# An antibody Fv against a phage DUF7455 protein

## The starting design and how it sat

The target was a DUF7455 domain-containing protein from an uncultured Caudovirales phage, possibly a single domain of it. Everything said here about structure and binding came from computation, not measurement.

Target sequence: METTVEERQERKLLIADRCDRCGAQAFVLVKGVAGELYFCGHHYSKNEEALIKFSYEIIDERNFINEKSSSSPI

Starting Fv: VH: EVQLQQSGPELVKPGASVKVSCKASGYISTKSSVYWVKQNHGESLEWIAYINISDGKTFYNQKFQGKATVTLDKSSSTAFMHLNSLTSEDSAVYYCARANFKSEFWGQGTLVTVSA VL: QAVVTQESALTTSPGETVTLTCRSSTGAVTTSNFANWVQEKPDHLFSGLIGVLGNRLPGVPARFSGSLTGDKAVLTITGAQTEDEAIYFCALYEGKTLVFGGGTKLTVL

Here is the predicted structure of the unmutated complex.
Amino acid sequence: METTVEERQERKLLIADRCDRCGAQAFVLVKGVAGELYFCGHHYSKNEEALIKFSYEIIDERNFINEKSSSSPI
Amino acid sequence: EVQLQQSGPELVKPGASVKVSCKASGYISTKSSVYWVKQNHGESLEWIAYINISDGKTFYNQKFQGKATVTLDKSSSTAFMHLNSLTSEDSAVYYCARANFKSEFWGQGTLVTVSA
Amino acid sequence: QAVVTQESALTTSPGETVTLTCRSSTGAVTTSNFANWVQEKPDHLFSGLIGVLGNRLPGVPARFSGSLTGDKAVLTITGAQTEDEAIYFCALYEGKTLVFGGGTKLTVL
Repeated sequence: METTVEERQERKLLIADRCDRCGAQAFVLVKGVAGELYFCGHHYSKNEEALIKFSYEIIDERNFINEKSSSSPI
Repeated sequence: EVQLQQSGPELVKPGASVKVSCKASGYISTKSSVYWVKQNHGESLEWIAYINISDGKTFYNQKFQGKATVTLDKSSSTAFMHLNSLTSEDSAVYYCARANFKSEFWGQGTLVTVSA
Repeated sequence: QAVVTQESALTTSPGETVTLTCRSSTGAVTTSNFANWVQEKPDHLFSGLIGVLGNRLPGVPARFSGSLTGDKAVLTITGAQTEDEAIYFCALYEGKTLVFGGGTKLTVL
């Protein structure tokens, strides 16, 4: 079970995780000394240089944007 | 609402250590972080250190490297800051704050007095 | 090491608009500094005002706003009230560290 989970590309961001700028689905998690900040692709890319400098860890799932959410909007 | 209750004042001798606690009541968000601040007599503030609640990662102001150690006990909703090898320059009021994008709450402060 | 500079004191009157400024010794304050603002009221009562993305934090009156103007961060109080008498600290990120300004004592007479 654990091996299967590790072999699948497990999403760390959920559909419910929303961009802190605009409320759209978040695809990037920025971990910094201000806590965790969530961004959509647009707002992350717009501020990327500053966010890289600010953060100690970035979880970037933008490669999933074109897959559309695996869960339907309700 | 989150309220942060800090431990009471400390009066200690040079060379001693103190451990300041910061207990949250109410909801604790894993999306928040804890940072610690020293308030000096001139009312200036210095950031000491940070700990991320979700992953436990810590960062220190270089000035406080080796002086301060921050930890978190999630089971008791309590953050801690340990100050070692105290001198009179460490006498101050120390604050904890819990912050994320949507909120920022501060403790009431802990007075630490180092006196011979 | 960065030094963050604020006015030491300002005086205003109820209903007036007042601006508090925040400058960095390392250069212009930009979005990369994630400027944020904290209020200290009497009895060492600290509360957040403006978050790191320039957002007003919940419970903060609408008269408070944060912006970047020229080379500095600015806190604007539009229509100051007597209860706004307090010390206001800005904080700037310099990389992964947080640097506080010296604080501005605002008096409302």

HC and LC denote the binder's heavy and light chains, each numbered sequentially rather than by an antibody scheme.

The Fv sat across the target's V33–G35 loop and its flanking strands. CDR-H2 gathered around target Y56, with HC D55 salt-bridged to target K31 and HC S54 hydrogen-bonded to target E36. HC K31 paired with target D17. LC F34 rested on target helix residues L51 and F54, while LC L53 reached target D20, R21 and L37.

A script chose the swaps. Each mutant was built on, and compared with, the best design so far, called the incumbent.

## CDR-H2 and the edges of the site

The first mutant combined HC N52→L and HC F59→H. The asparagine had hydrogen-bonded to target Y56, and the phenylalanine had lain against target V33 and Y56. With these swaps, the modelled complex seemed more tightly bound, and both were carried forward. HC L52 nestled among target K31, G35, E36 and Y56, while HC H59 made no steady contact. Broader nonpolar packing may have outweighed the lost hydrogen bond, though neither swap was tested alone.

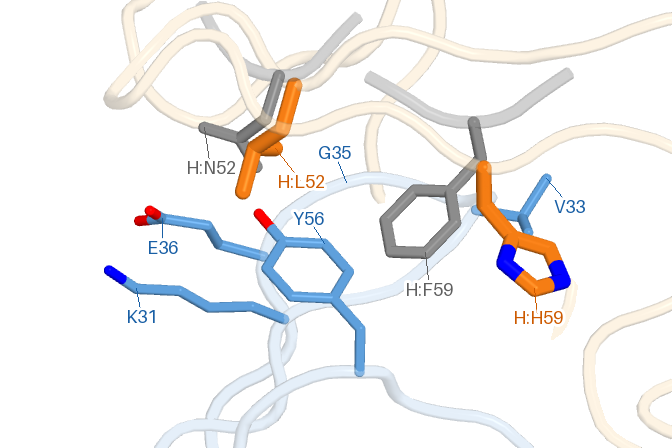
HC N52→L and F59→H with target K31, V33, G35, E36 and Y56; old side chains are gray, new ones orange and target residues blue. Throughout, dashed lines are the polar contacts of just the one model drawn; the text follows the consensus of the predictions, so the two can differ.

Next came LC S32→E and LC V52→P. The serine had grazed target A50, and the valine had touched target A34 and L37. The predicted effect on affinity was detrimental. The glutamate reached A50, but the proline lost L37 and only skimmed A34. Lost packing, or an acid on a nonpolar patch, could have been responsible.

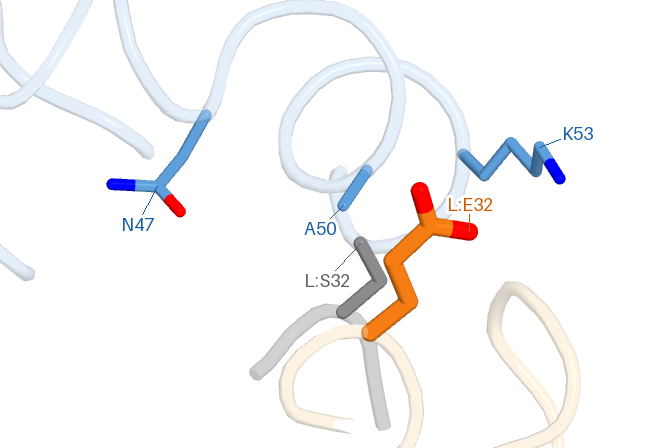
LC S32→E beside target N47, A50 and K53.

HC K31→R was paired with LC G54→N. In the incumbent, the lysine touched target E36 and Y38 and shared a backbone hydrogen bond with E36; the glycine had no steady partner. The mutant produced equivalent predicted binding and was set aside. The arginine added a salt bridge to target D20, and the asparagine found nothing. Lost contacts from LC V52 and L53 may have offset the bridge.

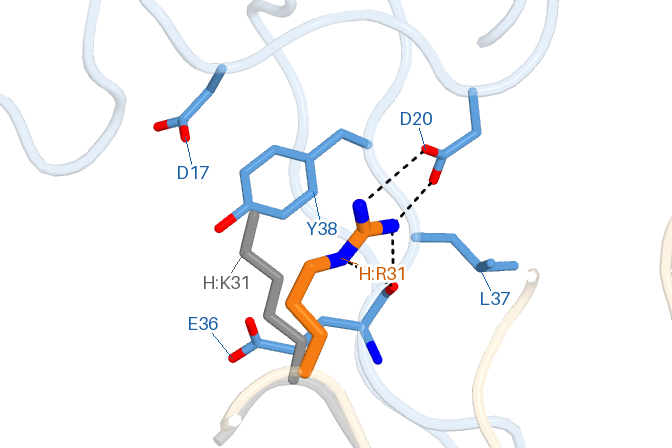
HC K31→R with target D17, D20, E36, L37 and Y38.

HC S54→N and LC S32→L replaced the serines that bonded to target E36 and brushed target A50, respectively. The computed verdict was a probable loss in affinity. The asparagine kept the bond and the leucine settled against A50, so their contacts did not explain the result, although LC L53 slipped off target F39.

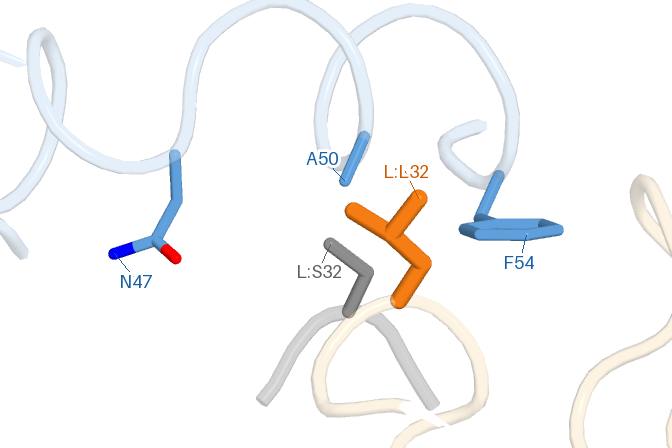
LC S32→L near target N47, A50 and F54.

## CDR-H1, CDR-L3 and the target helix

HC K31→R returned alongside LC Y93→T. The lysine had lain along target E36 and Y38, and the tyrosine against target V33 and F54. This complex was predicted to be more tightly bound and became the incumbent. The arginine now bridged to target D17, while the threonine touched only F54. Since the arginine had brought no gain with its earlier partner, the smaller LC residue was the likelier contributor, perhaps by relieving crowding.

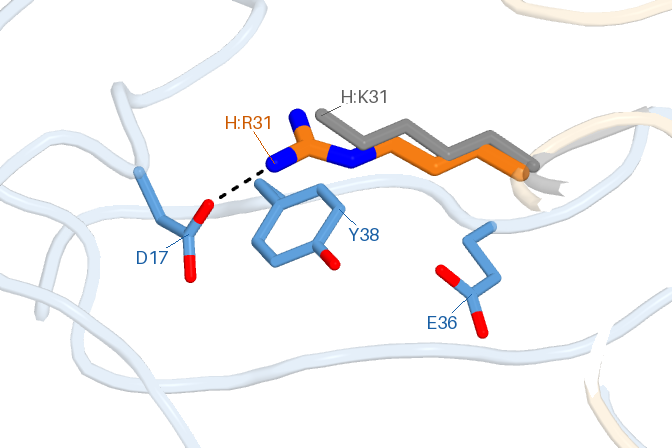
HC K31→R with target D17, E36 and Y38.

LC F34→I and LC T97→P changed a ring that covered target A50, L51 and F54, and a threonine with no steady contact. No effect on affinity was expected, and the incumbent stayed. The isoleucine lost L51, while the proline picked up target V33. A loss and a gain may have cancelled.

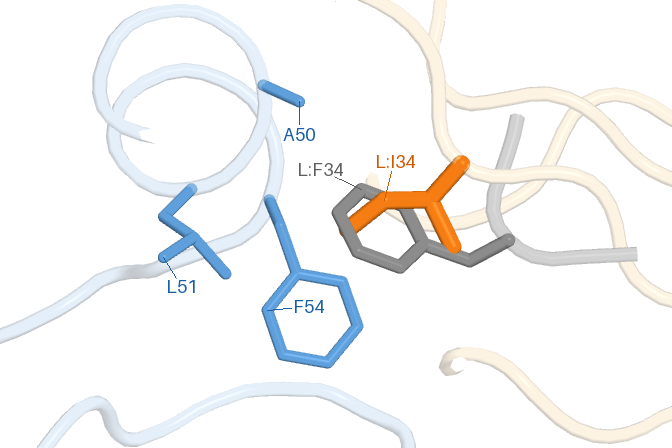
LC F34→I against target A50, L51 and F54.

HC R31→K and HC N100→S replaced the arginine paired with target D17 and an asparagine at the fringe of target A34. Against the incumbent, modelled binding was equivalent, and neither swap was kept. The lysine dropped the salt bridge but retained E36 and Y38, and the serine remained marginal. The bridge apparently added little.

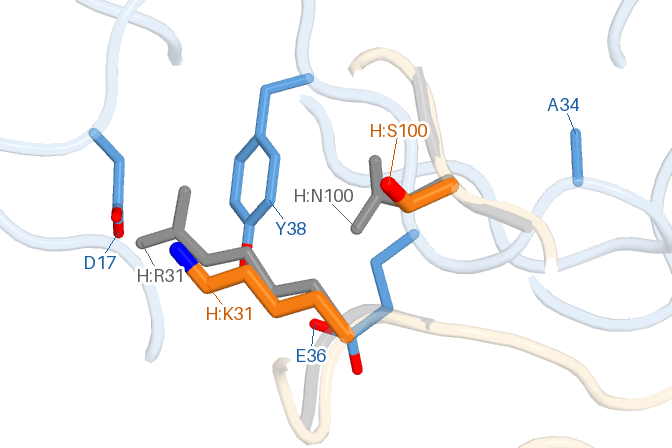
HC R31→K and N100→S with target D17, A34, E36 and Y38.

In LC K96→L with LC L98→W, the old lysine had lain along target S55 and Y56, and the old leucine had just reached target V33. The models pointed to a probable loss in affinity. LC L96 kept both neighbours and LC W98 pressed against V33, but LC F34 lost target A50 and LC L53 lost target F39. The bulky indole may have shifted the light chain, or the lysine's charge may have mattered on this acidic target.

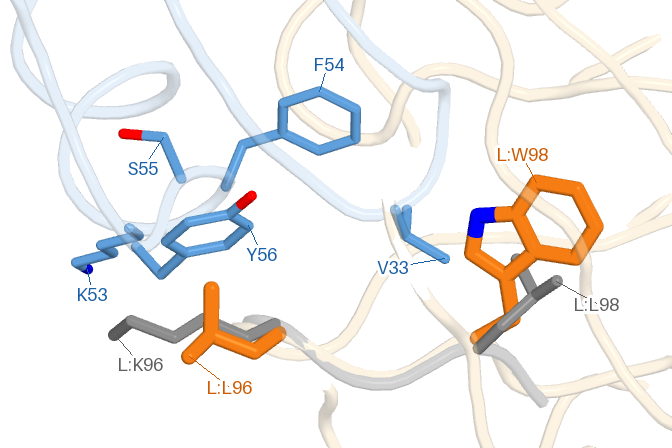
LC K96→L and L98→W with target V33 and K53 through Y56.

LC L53→E was combined with LC K96→Y. The leucine had touched target R21 and F39 and made a backbone hydrogen bond to R21; the lysine had bordered target S55 and Y56. The modelled complex seemed more loosely bound. The tyrosine preserved the lysine's contacts, while the glutamate exchanged the leucine's for a salt bridge to R21. An exposed ion pair was plausibly a poor substitute for nonpolar packing.

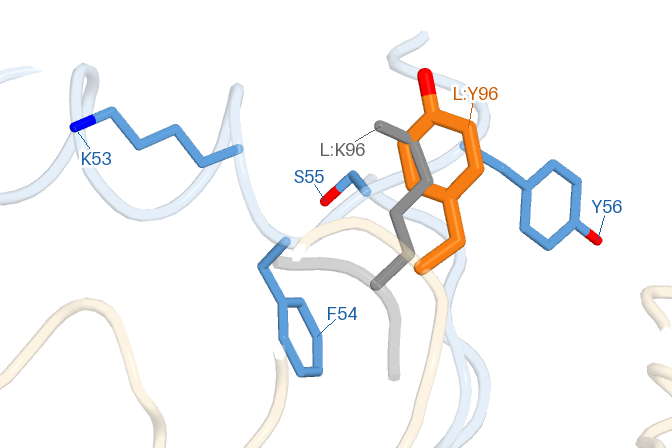
LC K96→Y alongside target K53, F54, S55 and Y56.

HC S54→G and LC F34→L removed the hydroxyl bonded to target E36 and the ring over target A50, L51 and F54. The predicted effect on affinity was strongly detrimental. The glycine scarcely met E36, the leucine held only F54, and HC S33 lost its bonds to the target G32 and G35 backbone. Loosening both sides of the site at once probably accounted for the drop.

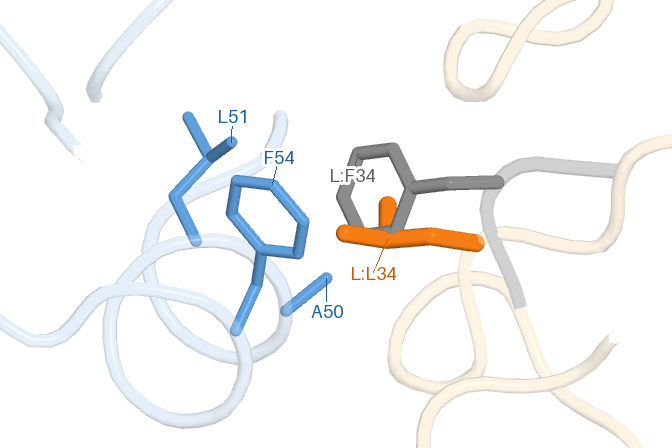
LC F34→L facing target A50, L51 and F54.

HC R31→K was then tried with LC T97→P. The arginine had bridged to target D17, and the threonine had no steady partner. Compared with the incumbent, the pair produced tighter predicted binding, and both swaps were adopted. The bridge disappeared, but LC P97, LC L98 and HC S33 all closed on target V33, and HC H59 reached target Y56. Because the lysine had appeared in a neutral mutant, the proline was the likelier source, perhaps by shaping CDR-L3 around V33.

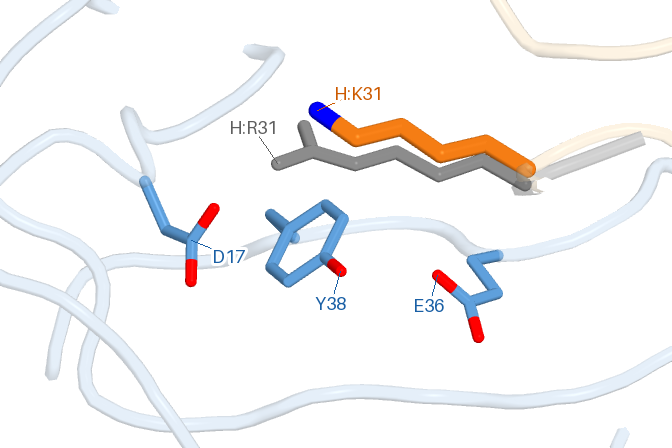
HC R31→K with target D17, E36 and Y38.

## The E36 contact and the D20–R21 loop

HC S54→K and LC S32→R put long cations in place of the serines that bonded to target E36 and skimmed target A50. The prediction was a probable loss in affinity. The lysine formed a salt bridge with E36 and the arginine lay on A50, while HC S33 lost target V33. Both positions may simply have suited small residues.

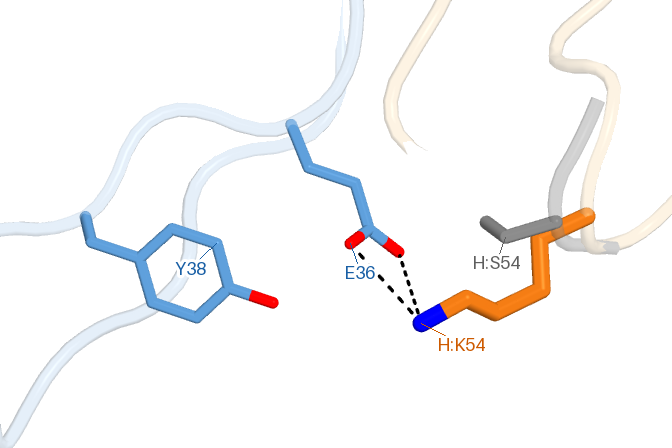
HC S54→K near target E36 and Y38.

HC F101→Y came with LC L53→D. The phenylalanine had rested on target D20, and the leucine on target R21 and F39. With these swaps, the modelled complex seemed far more loosely bound. The tyrosine added a hydrogen bond to the D20 backbone and a contact with target L37, but the aspartate held nothing steadily. Losing the leucine's grip was the more plausible cause.

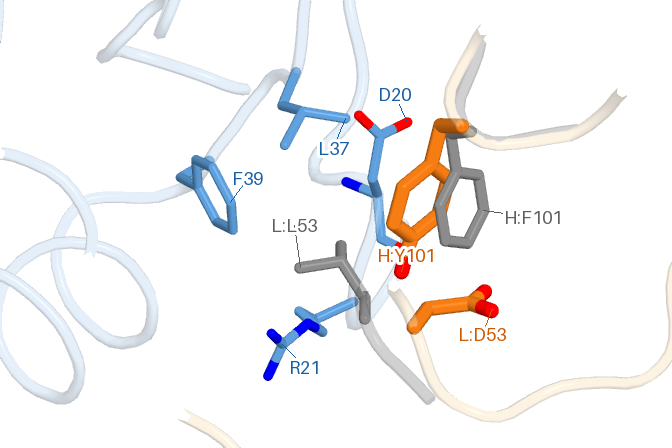
HC F101→Y and LC L53→D with target D20, R21, L37 and F39.

HC S32→H and LC L53→I altered a serine at the edge of target G35 and, again, the leucine on target R21 and F39. The computed effect on affinity was severely detrimental. The histidine stayed peripheral, and the isoleucine made no steady contact. This suggested that leucine's shape mattered as well as its hydrophobicity, since isoleucine branches closer to the backbone.

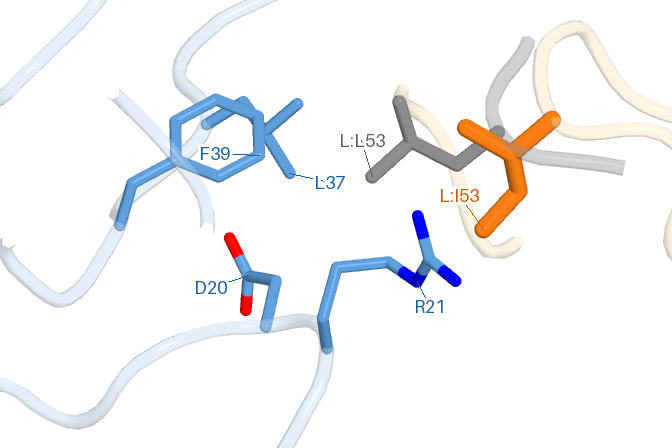
LC L53→I with target D20, R21, L37 and F39.

HC D55→E was paired with LC L53→E. The aspartate had bridged to target K31 and bonded to target Y56, close to the like charge of target E57; the leucine had held target R21 and F39. Predicted binding was much looser than the incumbent's. The mutant could not be placed reliably on the target, so its contacts were unknown and neither swap could be singled out.

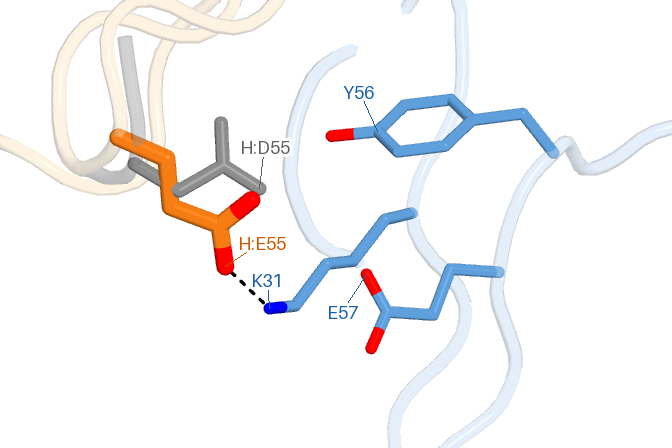
HC D55→E with target K31, Y56 and E57.

## Around the V33 loop

HC S33→T and HC K57→Y changed a serine bonded to the target G32 and G35 backbone, and a lysine that lay on target Y56 and bridged to target E57. The models indicated a probable loss in affinity. The threonine bonded to the target V33 backbone instead, the tyrosine kept only Y56, and HC Y35 and LC P97 lost V33. Either a disturbed loop fit or the missing bridge could have explained it.

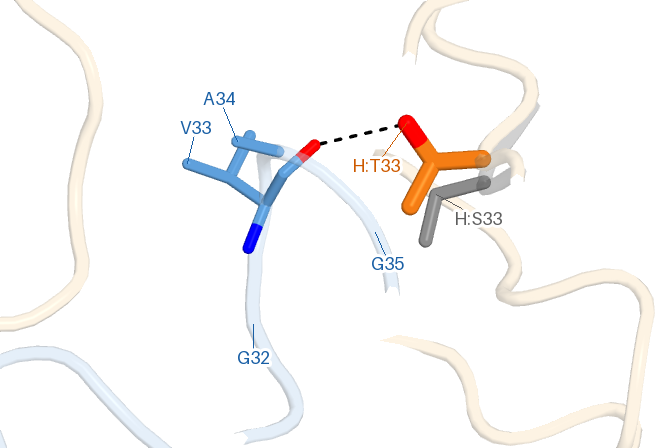
HC S33→T beside target G32, V33, A34 and G35.

HC F101→L and LC P97→D replaced the ring on target D20 and the proline on target V33. The complex was predicted to be more loosely bound. The leucine kept D20 and added target L37, whereas the aspartate found no partner and LC L98 also left V33. This fitted the idea that proline organized the packing there.

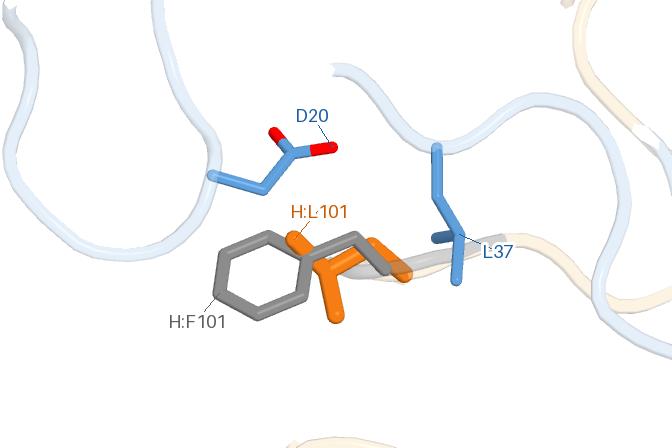
HC F101→L with target D20 and L37.

HC S33→N and HC S54→I replaced the serines bonded to the target G32 and G35 backbone and to target E36. The expected effect on affinity was strongly detrimental. The asparagine bonded to G32 and V33 but not G35, and the isoleucine hardly reached E36. Two short polar anchors had apparently been disturbed together.

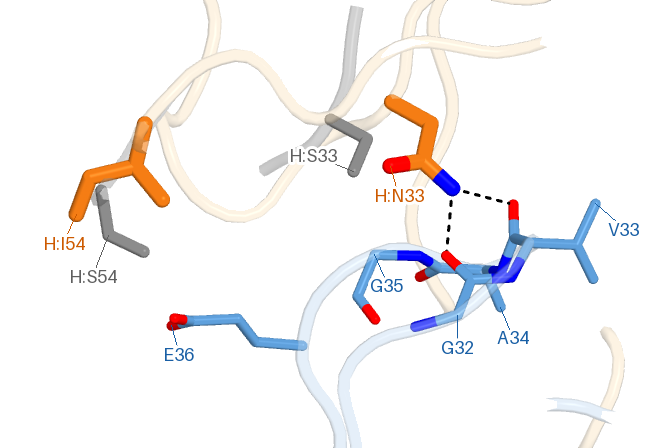
HC S33→N and S54→I with target G32 through E36.

## The resulting design

The best design carried HC N52→L, HC F59→H, LC Y93→T and LC T97→P, with HC K31 restored. It was predicted to bind far better than the start, through a confidently modelled interface.

Final Fv: VH: EVQLQQSGPELVKPGASVKVSCKASGYISTKSSVYWVKQNHGESLEWIAYILISDGKTHYNQKFQGKATVTLDKSSSTAFMHLNSLTSEDSAVYYCARANFKSEFWGQGTLVTVSA VL: QAVVTQESALTTSPGETVTLTCRSSTGAVTTSNFANWVQEKPDHLFSGLIGVLGNRLPGVPARFSGSLTGDKAVLTITGAQTEDEAIYFCALTEGKPLVFGGGTKLTVL

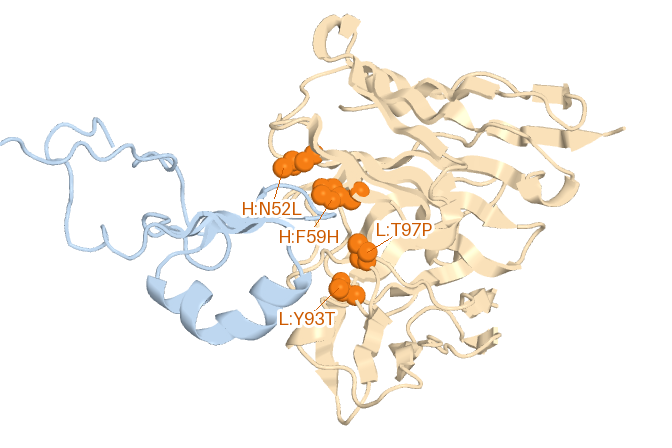
The whole final complex, with the target pale blue, the binder pale orange and side chains that differ from the start as orange spheres.

## What this target wanted

Swaps always came in pairs, so preferences at single positions remained inferences.

The predictions favored close packing around target V33 and Y56, supplied by HC Y35, Y50, L52 and H59 and by LC P97 and L98. On the target helix, they favored aromatic LC F34 with a small LC T93 nearby. Against target R21 and F39 they favored leucine at LC 53, where every mutant carrying a replacement fared worse.

Among polar contacts, the predictions favored serines at HC 33 and 54, for the target loop backbone and target E36. The best design also retained HC D55 and K57, opposite target K31 and E57. Either lysine or arginine served at HC 31.

The predictions argued against enlarging LC S32, replacing LC K96 with a hydrophobic residue, and putting acids at LC 53 or 97. New salt bridges gave no dependable predicted gain, and were best not bought at the cost of a snug existing contact.